# Reading a nanobody interface with a DUF4440 domain-containing protein

The target, a DUF4440 domain-containing protein: MSQTVQEFFDLSEAAWIAGDADAVAELYTADATVVTSGAALRSRAEIRQFFKTGFAGPLKGSAPLDRQESIRYAGADVAIVSSTSGIRMAGEPEVPADRIRRATWVLTREGDHWLAAAYHNSPA

The starting nanobody, numbered sequentially rather than by an antibody scheme: EVQLVESGGRLVRTGGSLRLSCAASGFISDILLTGWFRQAPGKEREVVAAIIILFDIIWHADFVKGRFTISRDNAKNTVYLQMNSLKPEDTAVYYCAAGSRSLSSSVDDNDYWGQGTQVTVSS

This is the structural model for those sequences.
């Protein structure tokens, strides 16, 4: 049975909360990009290493916020998702307002799975 | 190859202040995460403060909040830890660290750590 776009986001949240950098990275395509105003990651390998370091340190005990606000399909194999996003750091009751972001995900279907090919966010 | 060098650790009295520096050299353009850790004798290394450059987050551990401030000078490739209101329990070796997207042939060592600088807070 094919994974849905919602199931991609459920898996992404679960992998992050588990602190599992390998599981996070496997949700991205091999050449995926993650781009923010501050930096970019340019491959699954870079994504894996970033989260491995982060979960061993300052991202330990953190949780993602990603509230999908629209999903648009560009044919059968591409989904474009707009979301409100942020990171709740360990000990925070909620994501502070000044760290809320607007995000666009580009997901591509590979076999029965949706994978992130691109992620971009900017200040809200 | 990135090399990190800490400096500024010394003996200070309780209530005193100290500024630690961490100078980065080499191929540093890919550093996405940087922070200060500390390790007291017989204790696990613990994160003190971090800058998560990818997500534009400056973070401080609760046990130092309001007393320590992490900052970064991009022009000098240097990260600082300003330490105020020091307590004897802050005594530790302080390490800076950086997370990098650089993938070398020594693939198991993708994180960079400095050698550490000793901070001792006397009663």
């Amino acid at each position: 049975m094919s994974q849905t776009v919602q199931e991609f986001f459920d898996l992404s949240e679960a992998a992050w909360i588990a602190g599992d950098a390998d599981a996070v990275a496997e949700l991205y395509t091999a050449d995926a990009t993650v781009v923010t105003s501050g930096a970019a990651l340019r491959s699954r390998a870079e994504i894996r290493q970033f989260f491995k370091t982060g979960f061993a340190g300052p991202l330990k005990g953190s949780a993602p916020l990603d509230r999908q606000e629209s999903i648009r399909y560009a044919g059968a194999d591409v989904a474009i998702v707009s979301s409100t996003s942020g990171i709740r750091m360990a000990g925070e009751p909620e994501v502070p307002a000044d760290r809320i972001r607007r995000a666009t995900w580009v997901l591509t279907r590979e076999g029965d799975h949706w994978l992130a090919a691109a992620y971009h966010n900017s200040p809200a | 190859e990135v090399q990190l060098v800490e400096s500024g650790g010394r003996l200070v009295r309780t209530g005193g202040s100290l500024r630690l520096s961490c100078a980065a050299s080499g191929f540093i353009s890919d550093i996405l995460l940087t922070g200060w850790f500390r390790q007291a004798p017989g204790k696990e290394r613990e994160v003190v403060a971090a800058i998560i450059i990818l997500f534009d987050i400056i973070w401080h551990a609760d046990f130092v909040k309001g007393r320590f401030t992490i900052s970064r000078d991009n022009a000098k490739n240097t990260v600082y830890l300003q330490m105020n209101s020091l307590k004897p329990e802050d005594t530790a070796v302080y390490y800076c660290a950086a997370g990098s997207r650089s993938l070398s042939s020594s693939v198991d060592d993708n994180d960079y750590w400095g050698q550490g600088t000793q901070v001792t807070v006397s009663s």

All structures and binding effects here are predictions from computer-generated interfaces, not measurements.

## CDR1, CDR3 and the target helix

True or false: Leu33Ile + Gly99Leu + Val107Pro in the binder strengthens predicted binding.

Prediction: True, binding improves, and all three swaps are kept. Gly99 only grazes target Thr53, whereas Leu99 lies against target Gln49, Phe50 and Thr53. Pro107 newly reaches target Gln49, and Ile33 retains leucine's contacts with target Phe50 and Thr53. Fuller coverage of this helix probably helps, though no single swap can take the credit.

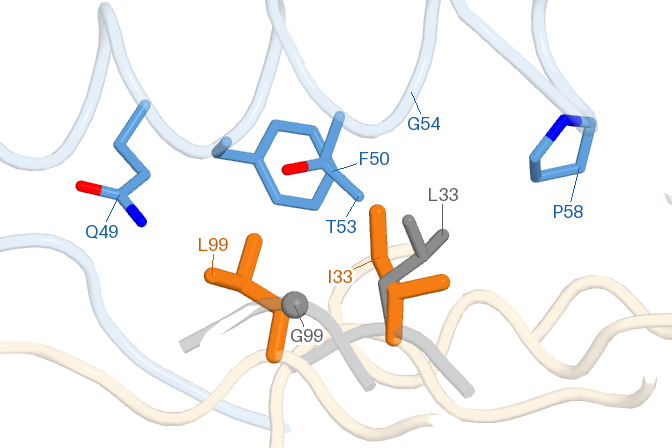
Leu33Ile and Gly99Leu beside target Gln49, Phe50 and Thr53, with old side chains gray, new ones orange and target residues blue. Only one of the repeated predictions is pictured each time, with dashes for its possible hydrogen bonds; the description keeps to bonds found in a majority of the models.

Is the Ser106Gly + Asp111Leu candidate predicted to bind more strongly than the best design so far?

Prediction: Yes, it appears to bind more strongly, and both swaps carry forward. The contacts do not explain why. Neither new residue touches the target consistently, Asp111's faint contact with target Gln49 disappears, and binder Arg101 stops resting against target Arg42.

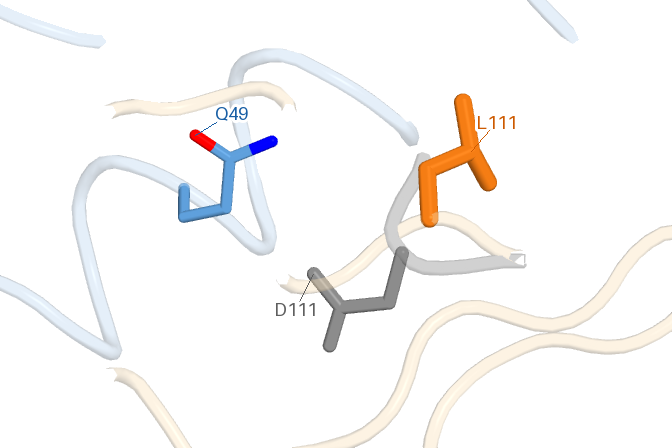
Asp111Leu near target Gln49.

## Around target Thr36 and Phe50

Compare Ile33Tyr + Leu54Val + Leu99Trp with the best design so far: which is expected to bind more tightly?

Prediction: The best design so far, by a wide margin. Val54 keeps the backbone hydrogen bond to target Thr36 but loses leucine's packing against target Thr36 and Leu41. Trp99 trades target Thr53 for Gln49. Tyr33 adds hydrogen bonds to the backbone of target Phe50 and Gly54, so extra bonds do not guarantee a better design.

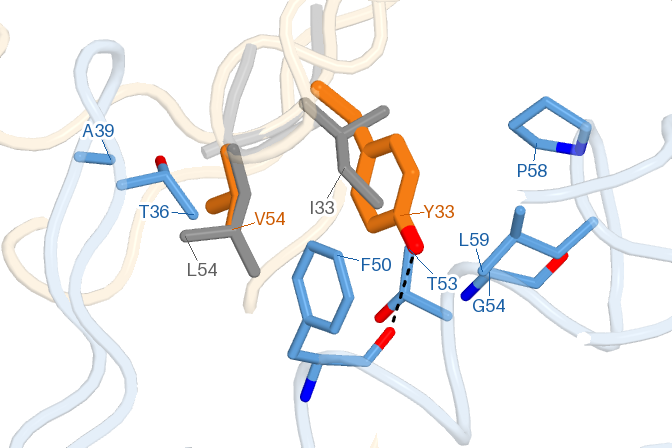
Leu54Val and Ile33Tyr among target Thr36, Ala39, Phe50 and Gly54.

True or false: Leu54Tyr + Arg101Lys tightens modelled binding.

Prediction: False; binding gets much weaker. Tyr54 keeps leucine's contacts and adds a hydrogen bond to the backbone of target Val34. Lys101 loses arginine's hydrogen bond to the target Ala40 backbone and its contact with target Glu46, yet still holds a positive charge near target Arg42. That uncompensated repulsion, tyrosine's bulk, or both could be responsible.

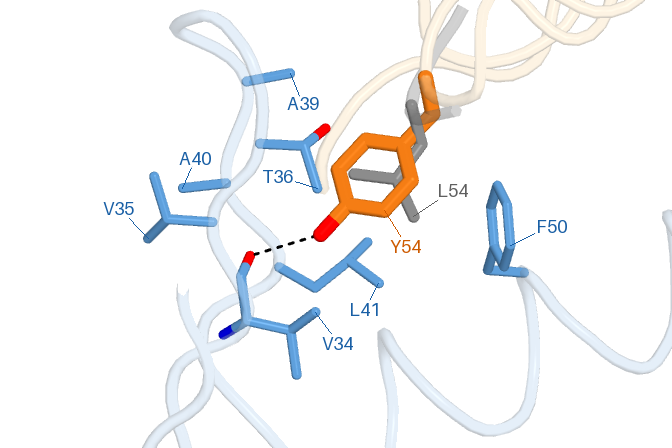
Leu54Tyr beside target Val34, Thr36, Leu41 and Phe50.

Is Ile52Val + Phe55Tyr predicted to bind the target more strongly?

Prediction: No, it appears comparable and is not kept. The shorter Val52 stays against target Phe50 and Pro58 but loses Leu59. Tyr55 preserves the ring's contacts with target Trp16, Phe50 and Ile87 and adds Phe51. These conservative swaps may each matter little, or they may cancel.

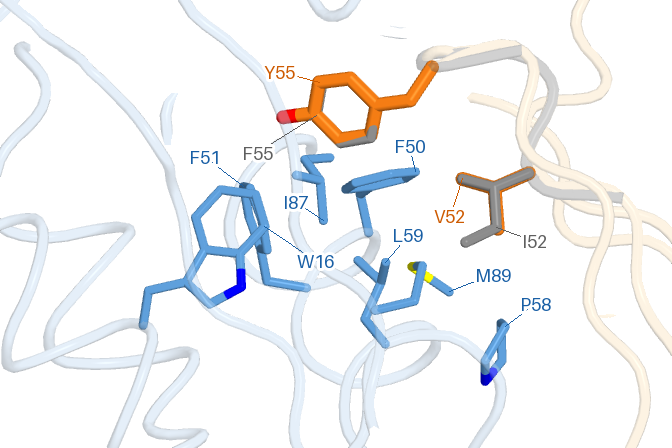
Phe55Tyr and Ile52Val among target Trp16, Phe50, Phe51, Leu59 and Ile87.

Which has the tighter computed binding, Asp30Phe + Leu54Ala + Leu99Phe or the best design so far?

Prediction: The best design so far, by a long way. Ala54 retains the backbone hydrogen bond but gives up leucine's packing against target Thr36, Ala39, Leu41 and Phe50, and binder Phe55 loses target Trp16. Phe30 finds no lasting partner, while Phe99 still covers the helix. An underfilled space at position 54 is a likely cause.

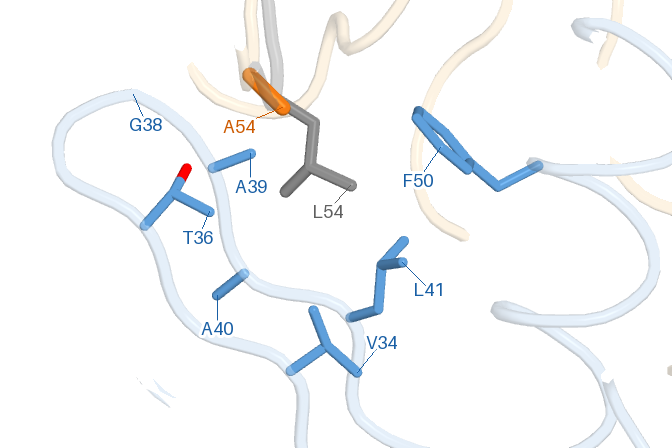
Leu54Ala facing target Thr36, Ala39, Leu41 and Phe50.

True or false: Asp30Ser + Phe55Leu + Gly106Ser improves predicted binding.

Prediction: False; binding is essentially unchanged, and the swaps are dropped. Leu55 keeps target Phe50 and Ile87 and exchanges Trp16 for Leu59, suggesting that a nonpolar side chain can serve here without a ring. Binder positions 30 and 106 have little or no contact before or after.

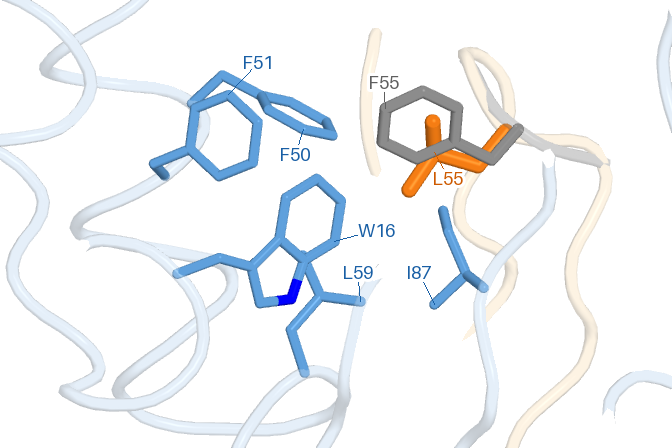
Phe55Leu among target Trp16, Phe50, Leu59 and Ile87.

## Target Glu46 and the CDR2 contacts

Is the Thr34Ile + Leu103Val candidate expected to bind more strongly?

Prediction: Yes, it appears stronger and becomes the best design so far. Val103 settles against target Glu46, which Leu103 only brushes, and binder Arg101 again leans on target Arg42. Position 34 has no stable target contact with either side chain, so any contribution from it is presumably indirect.

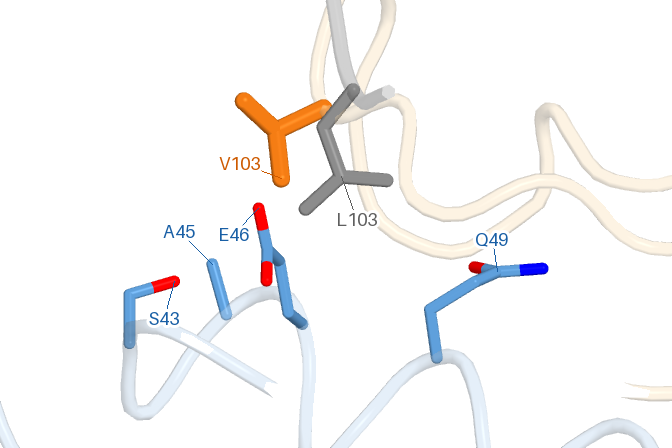
Leu103Val beside target Ser43, Ala45, Glu46 and Gln49.

Compare Asp56Glu + Val103Gly with the best design so far: which is modelled to bind more tightly?

Prediction: Neither; they look equivalent, so nothing changes. Glu56 preserves aspartate's salt bridge to target Arg101 and adds a hydrogen bond to target Ser37, while Gly103 loses target Glu46. Either acid seems able to pair with the target's positive charge.

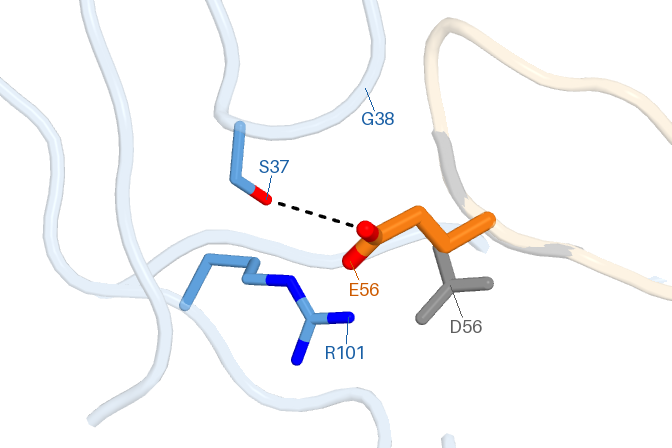
Asp56Glu near target Ser37, Gly38 and Arg101.

True or false: Phe55Asn + Val103Leu strengthens computed binding.

Prediction: False; binding gets weaker. Asn55 keeps target Ile87 but loses Trp16 and Phe50, and binder Leu32 also parts from target Phe50. A small polar amide is probably a poor match for this nonpolar patch, although Leu103's loss of target Glu46 may contribute.

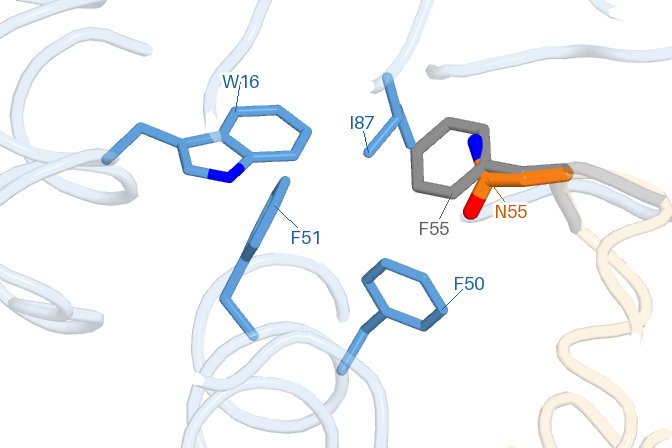
Phe55Asn facing target Trp16, Phe50, Phe51 and Ile87.

Is Asp30Ser + Leu111Ile predicted to hold the target more firmly?

Prediction: No, it appears comparable and is set aside. Position 30 has no regular contact either way, and Ile111 skims target Thr53 just as Leu111 does. Similar contacts fit the similar result.

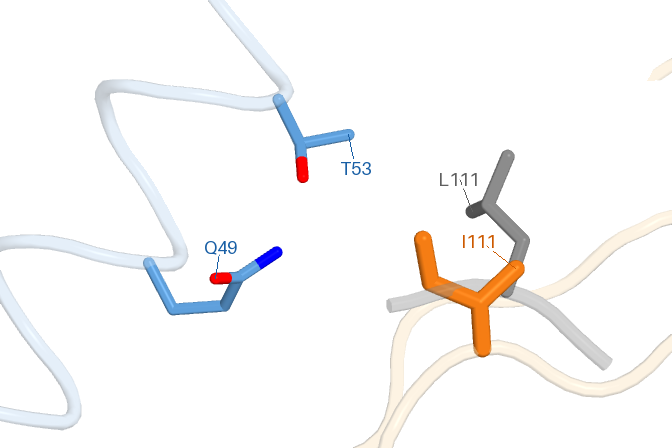
Leu111Ile near target Gln49 and Thr53.

Which is expected to bind more tightly, Val103His + Asp109Ser or the best design so far?

Prediction: Neither; they look equivalent, and the swaps are not kept. His103 loses valine's contact with target Glu46, and position 109 remains without a settled partner. As with glycine at 103, that contact seems dispensable, which cautions against crediting valine alone for the earlier gain.

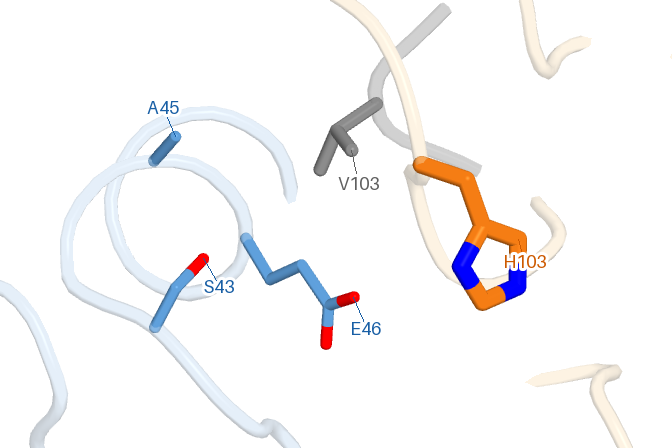
Val103His beside target Ser43, Ala45 and Glu46.

True or false: Ile53Asn + Asp56Tyr increases predicted affinity.

Prediction: False; binding weakens. Tyr56 forms hydrogen bonds with target Ser37 and Gly38, but the salt bridge to target Arg101 is gone. Asn53 makes only glancing contacts where Ile53 rests on target Gly38. The new neutral bonds apparently cannot make up for the lost charge pair and packing.

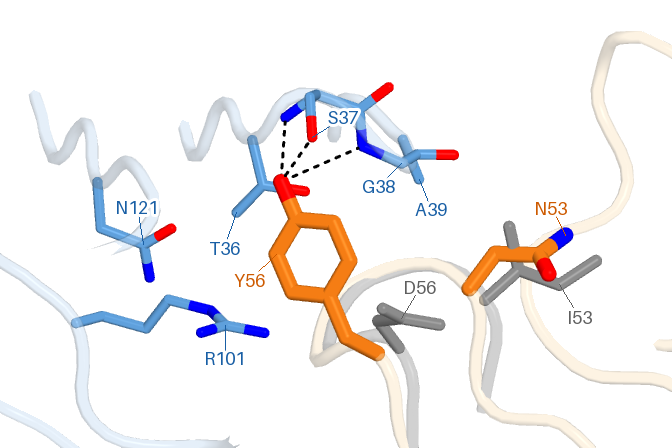
Asp56Tyr and Ile53Asn near target Ser37, Gly38 and Arg101.

## The target loops and their neighbors

Is the binder with Arg101His + Pro107Asn predicted to bind more strongly?

Prediction: No, it appears comparable and is not carried forward. His101 keeps the hydrogen bond to the target Ala40 backbone and the contact with target Glu46, and replaces the like-charge encounter with target Arg42 by a hydrogen bond. Asn107 loses proline's backbone hydrogen bond to target Gln49, which may offset any benefit.

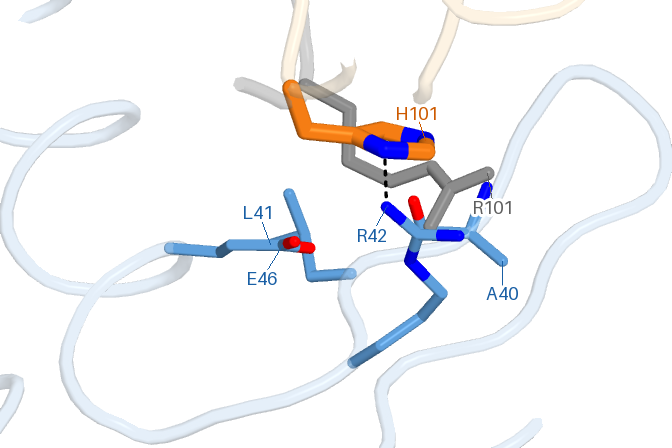
Binder Arg101His beside target Ala40, Arg42 and Glu46.

Compare Leu32Val + Ile33Trp + Ala50Trp with the best design so far: which has the stronger modelled binding?

Prediction: The best design so far, and the gap is large. Val32 keeps target Phe50 but loses Leu41. The tryptophans gain no new partners: Trp33 still meets target Phe50 and Thr53, and Trp50 still meets target Pro58. Crowding is plausible, though the contacts alone do not show it.

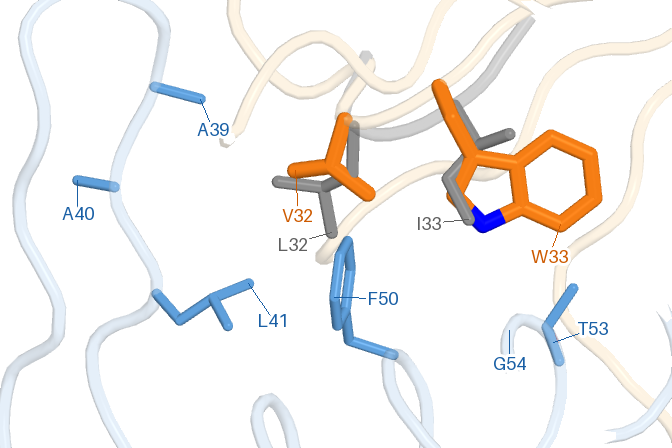
Ile33Trp and Leu32Val near target Leu41, Phe50 and Thr53.

True or false: Ala50Val + Arg101Ile + Asp108Tyr in the binder strengthens predicted binding.

Prediction: False; binding gets weaker. Isoleucine's side chain cannot form arginine's hydrogen bond to the target Ala40 backbone, and it loses target Arg42 and scarcely reaches Glu46. Val50 stays on target Pro58. New backbone hydrogen bonds, Tyr108 with target Ala56 and Pro107 with target Thr53, seem insufficient to compensate.

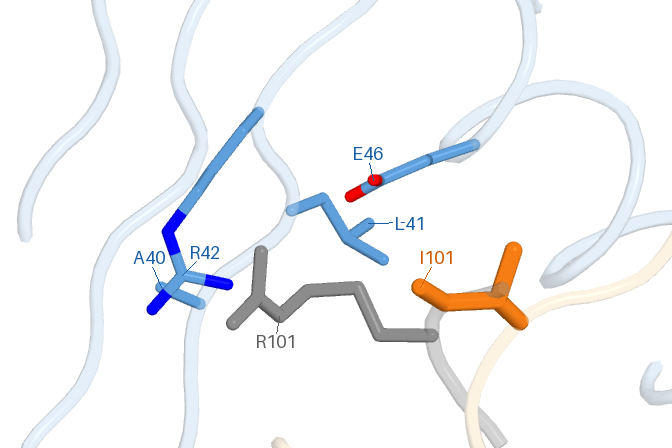
Binder Arg101Ile beside target Ala40, Arg42 and Glu46.

Is the binder with Arg101His + Leu111Gln expected to bind more strongly?

Prediction: No, it appears to bind more weakly. Here His101 forms a hydrogen bond with target Glu46 and lacks the one to Ala40. Gln111, like Leu111, hardly meets the target helix. Since histidine is tolerated in the earlier candidate, the loss may reflect its different bonding here, the polar residue at 111, or both.

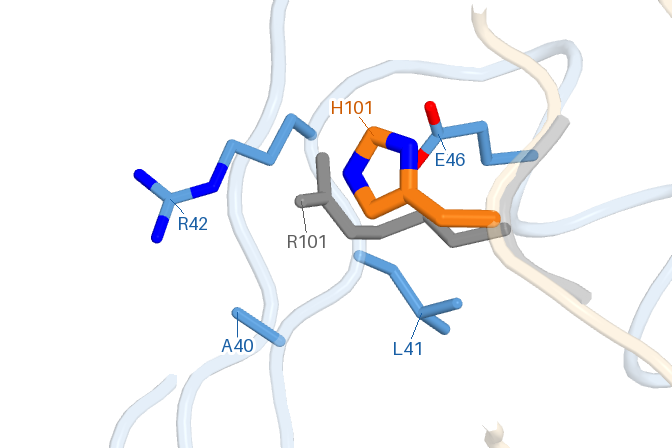
Binder Arg101His among target Ala40, Leu41, Arg42 and Glu46.

Which is predicted to bind more tightly, Ile31Trp + Ile57Tyr + Pro107Thr or the best design so far?

Prediction: The best design so far, by a wide margin. Tyr57 keeps target Met89 but trades Ile87 for Arg99, and Thr107 loses the backbone hydrogen bond to target Gln49. Trp31, like Ile31, only brushes target Ala39. The Asn107 candidate loses the same bond without a net cost, so suspicion falls more on the bulky aromatics.

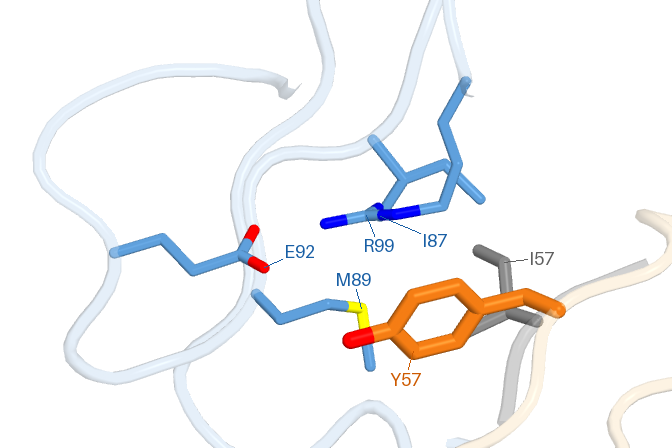
Ile57Tyr beside target Ile87, Met89 and Arg99.

## The whole interface

The best design overall carries Leu33Ile + Thr34Ile + Gly99Leu + Leu103Val + Ser106Gly + Val107Pro + Asp111Leu. It is predicted to bind far better than the start, and its interface is modelled with confidence.

Its sequence: EVQLVESGGRLVRTGGSLRLSCAASGFISDILIIGWFRQAPGKEREVVAAIIILFDIIWHADFVKGRFTISRDNAKNTVYLQMNSLKPEDTAVYYCAALSRSVSSGPDDNLYWGQGTQVTVSS

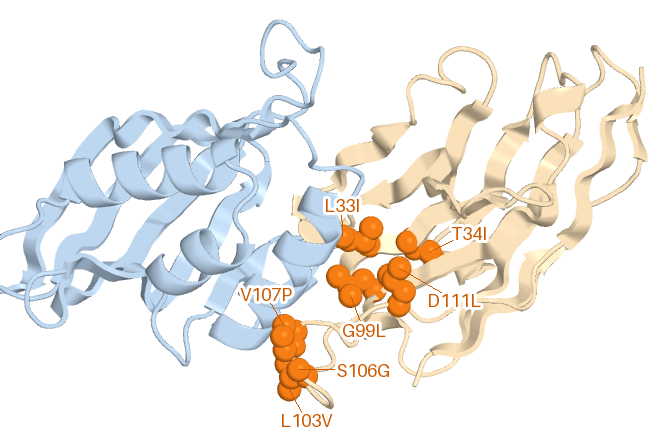
The final complex, with the target pale blue, the binder pale orange and side chains that differ from the start as orange spheres.

The predictions favor a nonpolar core of mostly medium-sized side chains around target Phe50, supplied by binder Leu32, Ile33, Ile52, Leu54, Phe55 and Leu99. Leucine looks especially well suited to position 54: every candidate replacing it fares far worse, though each also carries other swaps. Position 55 accepts phenylalanine, tyrosine or leucine, and Ile57 extends the nonpolar contact to target Ile87 and Met89.

Around that core, they favor an acid at binder position 56 to pair with target Arg101, and a side chain at binder position 101 that donates a hydrogen bond to the target Ala40 backbone, as arginine does and histidine sometimes can. Leucine or isoleucine suits position 111 despite little direct contact, while positions 103, 106 and 109 look more forgiving.

The computed results argue against shrinking or enlarging Leu54, placing a small polar residue at 55 and removing the charge at 56. They also suggest caution with large aromatics at binder positions 31, 33, 50, 57 and 99, which appear only in combinations predicted to bind far more weakly.